The binder, an antibody Fv, covers a patch of helix, strand and loop on a TonB C-terminal domain-containing protein from Microvirga, where basic and acidic side chains lie among hydrophobic ones. The structures here are computed rather than measured, so every effect on binding is a prediction.

Target sequence: MPEGIQGVVRPNSKAGRVLHINTLREVFQALQACWHPPGGSGYSGQEITLRLSFKRNGEVLGKPRITYYKPGTQGEQRESFTRSVREAFERCTPFPFTESFGAAIAGRIFSFRFVDAQPM

Starting design: VH: EVQLQQSGTVLARPGTSVKMSCKASGYTFTDSSIHWVKQRPGQGLEWIGSIDIEKGKINYKQKFKGKAKLTAVTSASTAYMEVNSLTNEDSAVYYCTREPWFISMDYWGQGTLVTVSA VL: DIQMTQTTSSLSASLGDRVTIGCRASQDILLNRNWYQQKPDGAVRLLIYYLNLLQSGVPSRFSGSGSGTHFSLTISNLEQEDIGTYFCHQDFTSTETFGSGTKLEIK

Modelled complex:
């Protein structure tokens, strides 16, 4: 199985809005702004690795699939965590890809590791 | 544990309708879609359609549009399928199954046998 | 609709054998390729999803692989409990499709 474009997504309420996405970093930045993990001020320790592709126009292509799940340390609900990730994509796609970026990454596999844990 | 409990065997006459149920338990009902699959005796699995429980979006295979009607009652965690204008071609086992957002059809009901005879 | 072709309708093998069941999609479906087992009593379970991810509770002797529009299910070290019919499936589009099935019998 091809490994694809990989990266880590952490919640970041201060991530700025990106009007046009022209780089891989900007894809991750947009996702971090869109993703609101469940729960209060604490971190659950949960992780989901999600694989998917995009169309040239920034819509999701095909159905995303979980390739890895790490449970939290205190019995947190997998379902609510998974739903928060689904909602991030629903809220923010289609991503506003520039024409050149969309053409470069269309159909390529992305692997997003959504991590709800304290940064180092 | 996830369970999908389907209603019992139906003996029906041609030209009538049947409505079968699929009661879900062990998960948050709105976090998956429910899919329905037909299997005639000695035949393979044939996808009928799906219903997104949260948003109500319904997709049908073309041949089943107007023939099958998918509904759900969220408060009862139950999905339904009604098949109308029954003929012998509708005699089959009908399965319900769930499809979570990021996994395929991971849990299946036991099937409902429908027999249509004059 | 996307057609899923399983050209082998039935297959006989011996306990301990390695068995491979093929499937071809009528177009590129990326990695949204799945395998289901139907036991003789009618019970259906998911074995493999997303080309090669093993569903929880499924023995590791089951594996999936493929490239292009062709993909396959492999059962290593065949056991008596593996009797049944195996269906490939695509969930790439909102109108999903199964292959016609391959019945596996043990000699």
């Amino acid at each position: 199985m091809p490994e694809g474009i990989q990266g880590v997504v952490r919640p970041n309420s201060k991530a700025g809005r990106v009007l046009h996405i022209n780089t891989l970093r900007e894809v991750f930045q947009a996702l971090q702004a869109c993703w609101h993990p469940p729960g209060g001020s604490g971190y659950s320790g949960q992780e989901i690795t999600l694989r998917l592709s995009f169309k040239r126009n920034g819509e999701v292509l095909g159905k995303p699939r979980i390739t890895y799940y790490k449970p939290g340390t205190q019995g947190e609900q997998r379902e609510s965590f998974t739903r928060s990730v689904r909602e991030a994509f629903e809220r923010c796609t289609p991503f506003p890809f520039t024409e050149s970026f969309g053409a470069a990454i269309a159909g390529r596999i992305f692997s997003f590791r959504f991590v709800d844990a304290q940064p180092m | 544990e996830v369970q999908l409990q389907q209603s019992g065997t139906v003996l029906a006459r041609p030209g009538t309708s049947v409505k079968m149920s699929c009661k879900a338990s062990g998960y948050t009902f709105t976090d998956s879609s429910i899919h329905w699959v037909k299997q005639r005796p000695g035949q393979g699995l044939e996808w009928i359609g799906s219903i997104d429980i949260e948003k109500g979006k319904i997709n049908y295979k073309q041949k089943f549009k107007g023939k099958a009607k998918l509904t759900a009652v969220t408060s009862a965690s139950t999905a339904y399928m009604e098949v109308n204008s029954l003929t012998n071609e509708d005699s089959a086992v009908y399965y319900c199954t769930r499809e979570p957002w990021f996994i395929s059809m991971d849990y299946w009901g036991q099937g409902t046998l429908v027999t249509v005879s004059a | 609709d996307i057609q899923m072709t399983q050209t082998t309708s039935s297959l006989s093998a011996s306990l301990g054998d390695r068995v491979t069941i093929g499937c071809r999609a009528s177009q590129d479906i990326l990695l949204n390729r799945n395998w289901y087992q139907q036991k003789p009593d009618g019970a259906v379970r998911l074995l493999i999803y997303y080309l090669n991810l093993l569903q929880s509770g499924v023995p590791s002797r089951f594996s999936g692989s493929g490239s292009g529009t062709h993909f396959s299910l492999t059962i290593s070290n065949l056991e008596q409990e593996d009797i049944g019919t195996y269906f490939c499936h695509q969930d790439f589009t909102s109108t999903e499709t199964f292959g016609s099935g391959t019945k596996l019998e043990i000699k």

Residues are numbered sequentially along each chain, not by an antibody scheme.

## Design 1

Q: Heavy-chain F102, in CDR-H3, packs against target L50, P64, R65, I66, T82 and R86 and shares a backbone hydrogen bond with I66. What does F102Y do?

A: The modelled interaction is about as strong, and F102 stays. Tyrosine keeps the backbone bond and packs on target I66 and T82, while heavy-chain W101 picks up L50, P64 and V85. Heavy-chain D52 and E54 lose salt bridges to target R86 and R83, respectively. The site seems to accommodate another aromatic ring by rearranging.

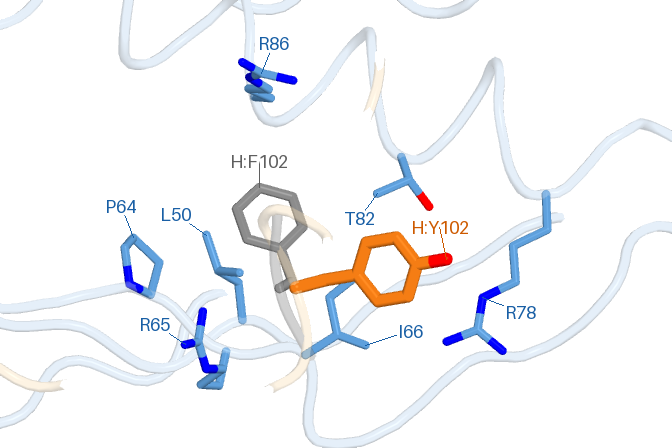
Heavy-chain F102Y near target L50, P64, I66 and T82, with the old side chain gray, the new one orange and target residues blue. Only one of the repeated predictions is pictured each time, with dashes for its possible hydrogen bonds; the text goes by what most predictions agree on, which may be fewer bonds.

## Design 2

Q: Light-chain Y50, in CDR-L2, lies against target R51, R65 and T67. How does Y50R fare?

A: It underperforms badly in silico and is dropped. No reliable binding pose emerges, plausibly because the replacement puts a positive charge beside two target arginines.

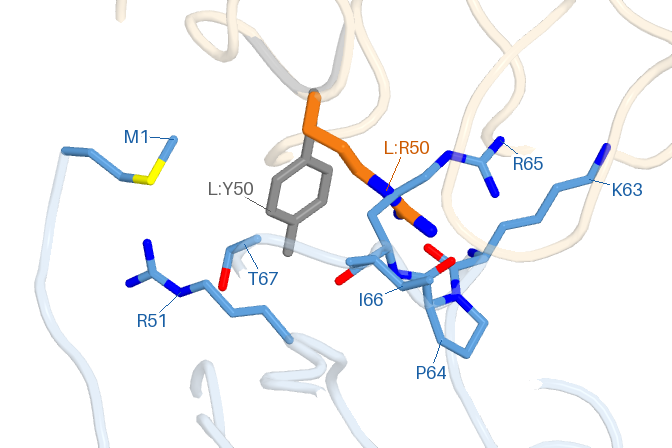
Light-chain Y50R, overlaid on the earlier design's pose, near target R51, R65 and T67.

## Design 3

Q: What happens when heavy-chain F102, nestled among target L50, P64, I66 and their neighbours, undergoes the replacement F102L?

A: The modelled interaction gets much weaker, so F102 remains. The complex cannot be placed with confidence. Leucine is hydrophobic too, but probably lacks the broad, flat face this site needs.

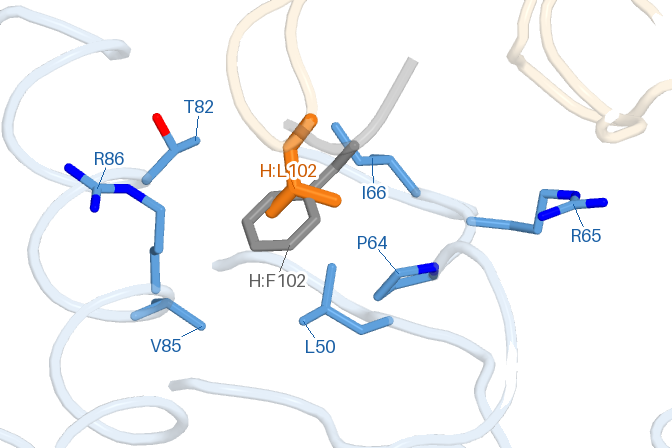
Heavy-chain F102L among target L50, P64, I66 and T82.

## Design 4

Q: Heavy-chain K55, in CDR-H2, forms a salt bridge with target E90 while sitting near the like-charged R86. What follows from K55Y?

A: The replacement is expected to reduce affinity sharply and is discarded. Its pose is uncertain. Pairing with target E90 likely matters more than any repulsion from R86.

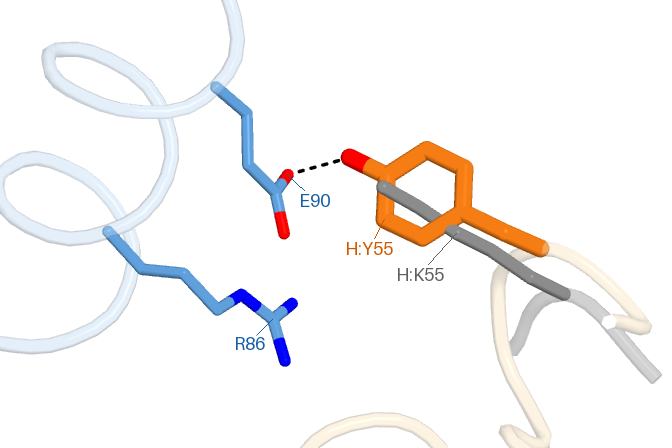
Heavy-chain K55Y beside target R86 and E90.

## Design 5

Q: Heavy-chain Y27 (CDR-H1) grazes target E79. Light-chain Y49 (framework) packs on target R65 and hydrogen-bonds to the I66 backbone, and light-chain F92 (CDR-L3) covers target L61 and G62. How do Y27K, Y49E and F92N perform together?

A: They underperform in silico, and the starting design is still the best design so far. Heavy-chain K27 only brushes target E79. Light-chain E49 gains a salt bridge to target R65, but heavy-chain E99 loses its own. Light-chain N92 scarcely reaches target G62 and K63. Lost aromatic packing may contribute, though no single replacement can be blamed.

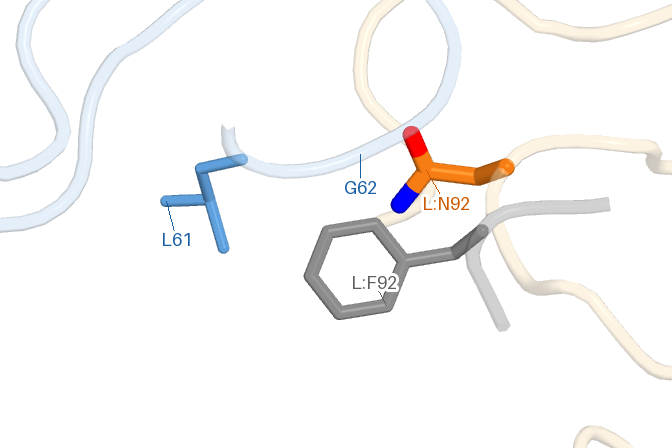
Light-chain F92N beside target L61 and G62.

## Design 6

Q: Light-chain N32, in CDR-L1, hydrogen-bonds to the backbone of target K63. What is the effect of N32F?

A: The modelled interaction gets stronger, making this the best design so far. The ring packs on target G62 and K63. Glycine leaves the backbone accessible, and covering it may more than repay the lost hydrogen bond.

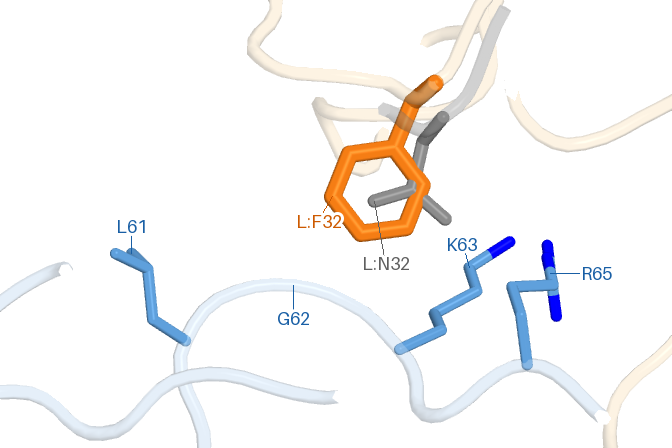
Light-chain N32F near target L61, G62, K63 and R65.

## Design 7

Q: Heavy-chain W101, in CDR-H3, rests against target R86. What does W101E do?

A: A large drop in affinity is expected, and W101 is retained. The model finds no dependable pose. Glutamate could in principle pair with arginine, but the broad tryptophan ring apparently offers packing that charge cannot replace.

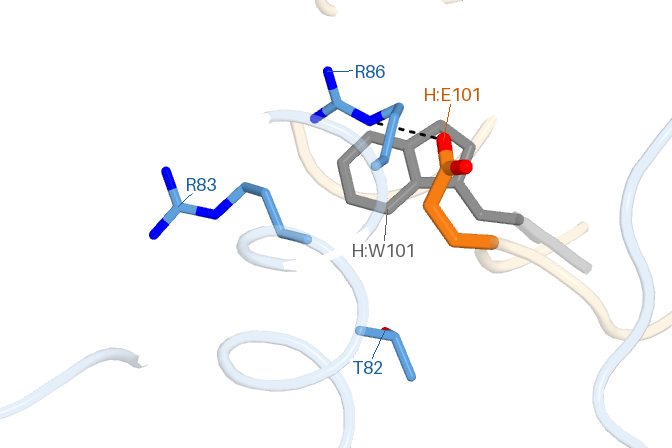
Heavy-chain W101E near target T82, R83 and R86.

## Design 8

Q: Heavy-chain I103, in CDR-H3, packs on target I66. How does I103Y compare?

A: It performs about equally in silico and is not adopted. Tyrosine still contacts target I66 and adds a hydrogen bond to R78, while light-chain F32 gains packing on target R65. These extra contacts bring no evident benefit.

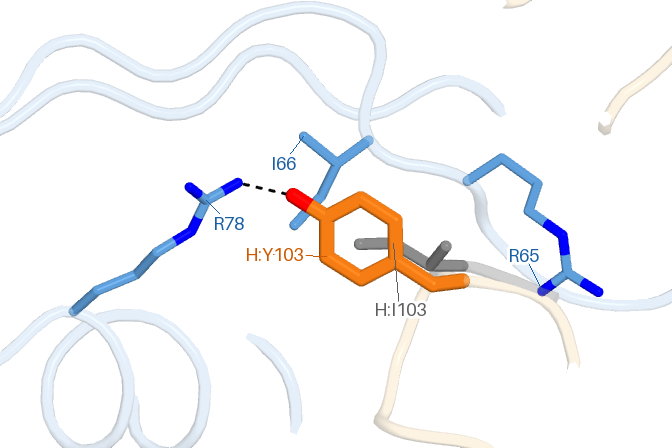
Heavy-chain I103Y near target R65, I66 and R78.

## Design 9

Q: Heavy-chain F102 still occupies the site lined by target L50, P64 and I66. What comes of F102M?

A: The design falls far behind in silico, leaving F102 in place. No convincing pose is found. With leucine and methionine both costly and tyrosine tolerated, aromatic shape seems to matter beyond hydrophobicity.

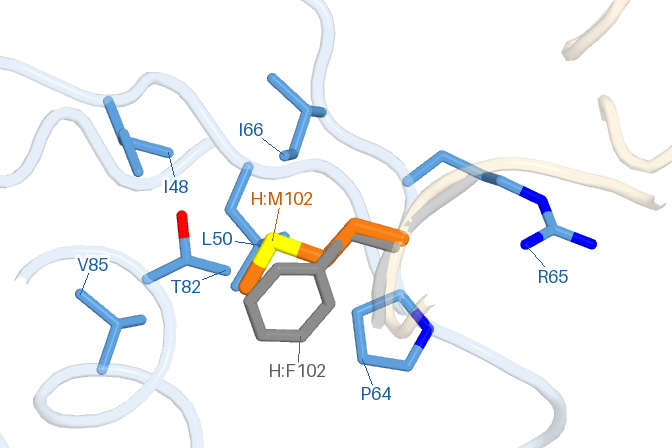
Heavy-chain F102M among target L50, P64, I66 and V85.

## Design 10

Q: In the light chain, F32 packs on target G62 and K63, L51 (CDR-L2) skims target M1, and S94 (CDR-L3) has no stable contact. What do F32N, L51Y and S94K do together?

A: They outperform the best design so far in silico, and all three carry forward, undoing N32F. Light-chain N32 regains its hydrogen bond to the target K63 backbone, Y51 packs on target M1, and K94 makes no lasting contact. Heavy-chain E99 adds packing on target K63. The larger ring at 51 may help by covering the target's N-terminus, but its contribution is not isolated.

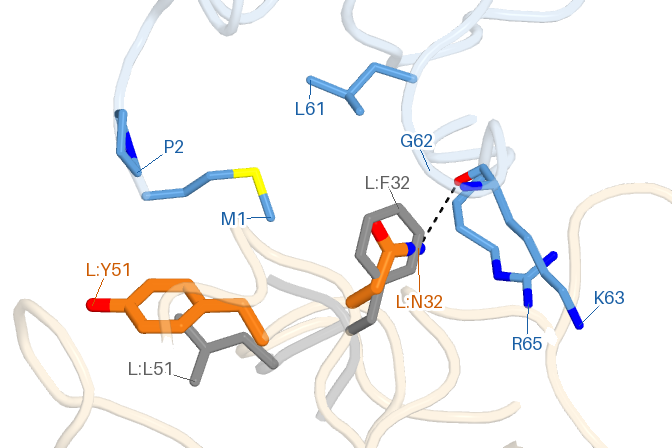
Light-chain F32N and L51Y with target M1, P2, G62 and K63.

## Design 11

Q: Heavy-chain S104, in CDR-H3, hydrogen-bonds to target R65. What does S104G change?

A: The modelled interaction gets weaker, so serine stays. Glycine has no steady contact, although the heavy-chain I103 backbone now bonds to target R65. Losing the hydroxyl, or loosening the loop, could explain the cost.

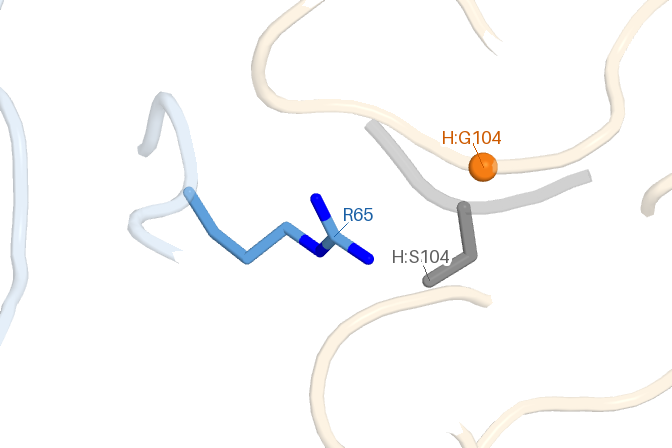
Heavy-chain S104G beside target R65.

## Design 12

Q: Light-chain Y50 now packs on target R51 and R65. How does Y50D fare?

A: Predicted affinity is essentially unchanged, and Y50 is kept. Aspartate forms a salt bridge and a backbone hydrogen bond with target R51 and still packs on R65. Light-chain L31 and N32 and heavy-chain I103 also gain contacts. This basic patch appears to accept a ring or an acid, unlike the arginine tried earlier.

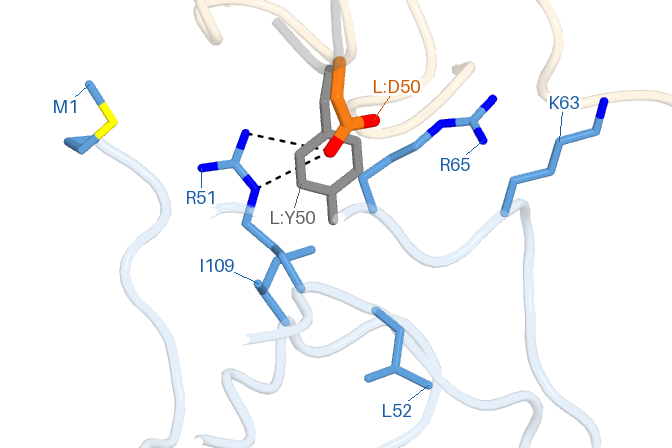
Light-chain Y50D near target R51, K63 and R65.

## Design 13

Q: In the heavy chain, E54 (CDR-H2) forms a salt bridge with target R86, I103 lightly touches target R65 and R78, and S104 hydrogen-bonds to R65. What results from E54T, I103Q and S104W?

A: The combination is expected to reduce affinity and is set aside. Heavy-chain T54 loses steady contact, Q103 makes a backbone hydrogen bond to target R65, and W104 packs on that arginine. Light-chain L30, L31 and N32 lose contacts with target L61, I109 and K63. The missing salt bridge or the bulky tryptophan could be responsible, but their effects cannot be separated.

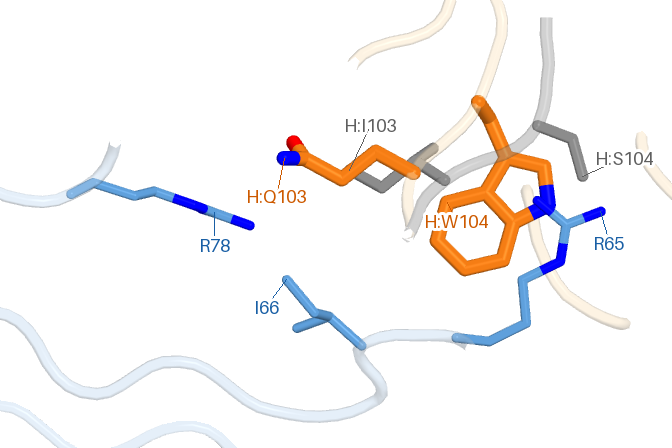
Heavy-chain I103Q and S104W near target R65, I66 and R78.

## Design 14

Q: Light-chain Y49 packs on target R65 and hydrogen-bonds to the I66 backbone. What does Y49K do?

A: It is expected to enhance affinity, and this becomes the best design so far. Yet lysine makes no steady target contact, heavy-chain T28 loses its hydrogen bond to target E79, and heavy-chain E99 stops packing on target K63. Heavy-chain D31 no longer lies near the like-charged E79, which might help, but the contacts do not really explain the gain.

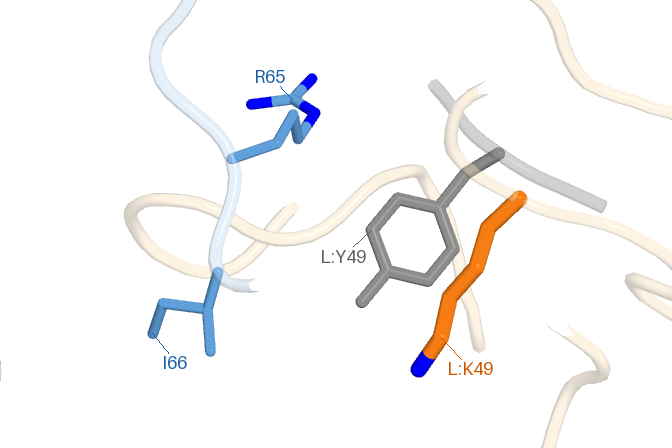
Light-chain Y49K near target R65 and I66.

## Design 15

Q: Heavy-chain K55 pairs with target E90 near R86, light-chain L31 (CDR-L1) packs on target P2 and I109, and light-chain N52 (CDR-L2) just reaches target M1. How do K55R, L31T and N52F perform?

A: The modelled interaction gets far weaker, and none is kept. Heavy-chain R55 preserves the salt bridge and remains near target R86. Light-chain T31 packs on target R51 instead, F52 has no stable contact, and Y50 loses target M1. Reduced hydrophobic contact with the target's N-terminus is one possible cause among these simultaneous changes.

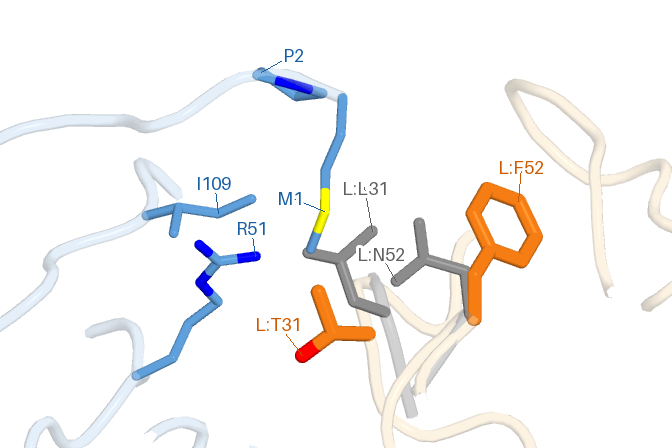
Light-chain L31T and N52F with target M1, P2, R51 and I109.

## What this target wants

Design 14 is the overall best. It carries light-chain Y49K, L51Y and S94K, has a confidently modelled interface, and far outperforms the starting design in silico.

Final design: VH: EVQLQQSGTVLARPGTSVKMSCKASGYTFTDSSIHWVKQRPGQGLEWIGSIDIEKGKINYKQKFKGKAKLTAVTSASTAYMEVNSLTNEDSAVYYCTREPWFISMDYWGQGTLVTVSA VL: DIQMTQTTSSLSASLGDRVTIGCRASQDILLNRNWYQQKPDGAVRLLIKYYNLLQSGVPSRFSGSGSGTHFSLTISNLEQEDIGTYFCHQDFTKTETFGSGTKLEIK

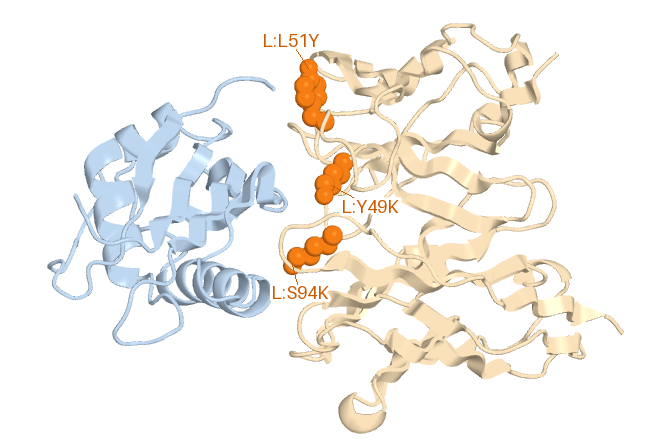
The whole final complex, with the target pale blue, the binder pale orange and side chains differing from the start as orange spheres.

The predictions favor an aromatic core: phenylalanine or tyrosine at heavy-chain 102, against target I66 and T82, and tryptophan at heavy-chain 101, against R86. Around it, they favor lysine at heavy-chain 55 for target E90 and serine at heavy-chain 104 for R65. Acidic side chains meet the target's positive charges, with heavy-chain D31 and E54 facing the helix at R83 and R86, and heavy-chain E99 and light-chain D91 and E96 facing K63 and R65, though none was replaced alone.

On the light chain, the predictions favor lysine over tyrosine at 49, for unclear reasons, and accept tyrosine or aspartate at 50. The best model also keeps hydrophobic side chains at light-chain 30, 31, 51 and 92, covering target M1, P2, L61 and I109.

The predictions argue against aliphatic residues at heavy-chain 102, glutamate at 101, glycine at 104, tyrosine at 55 and arginine at light-chain 50. An added salt bridge or hydrogen bond does not by itself ensure stronger predicted binding.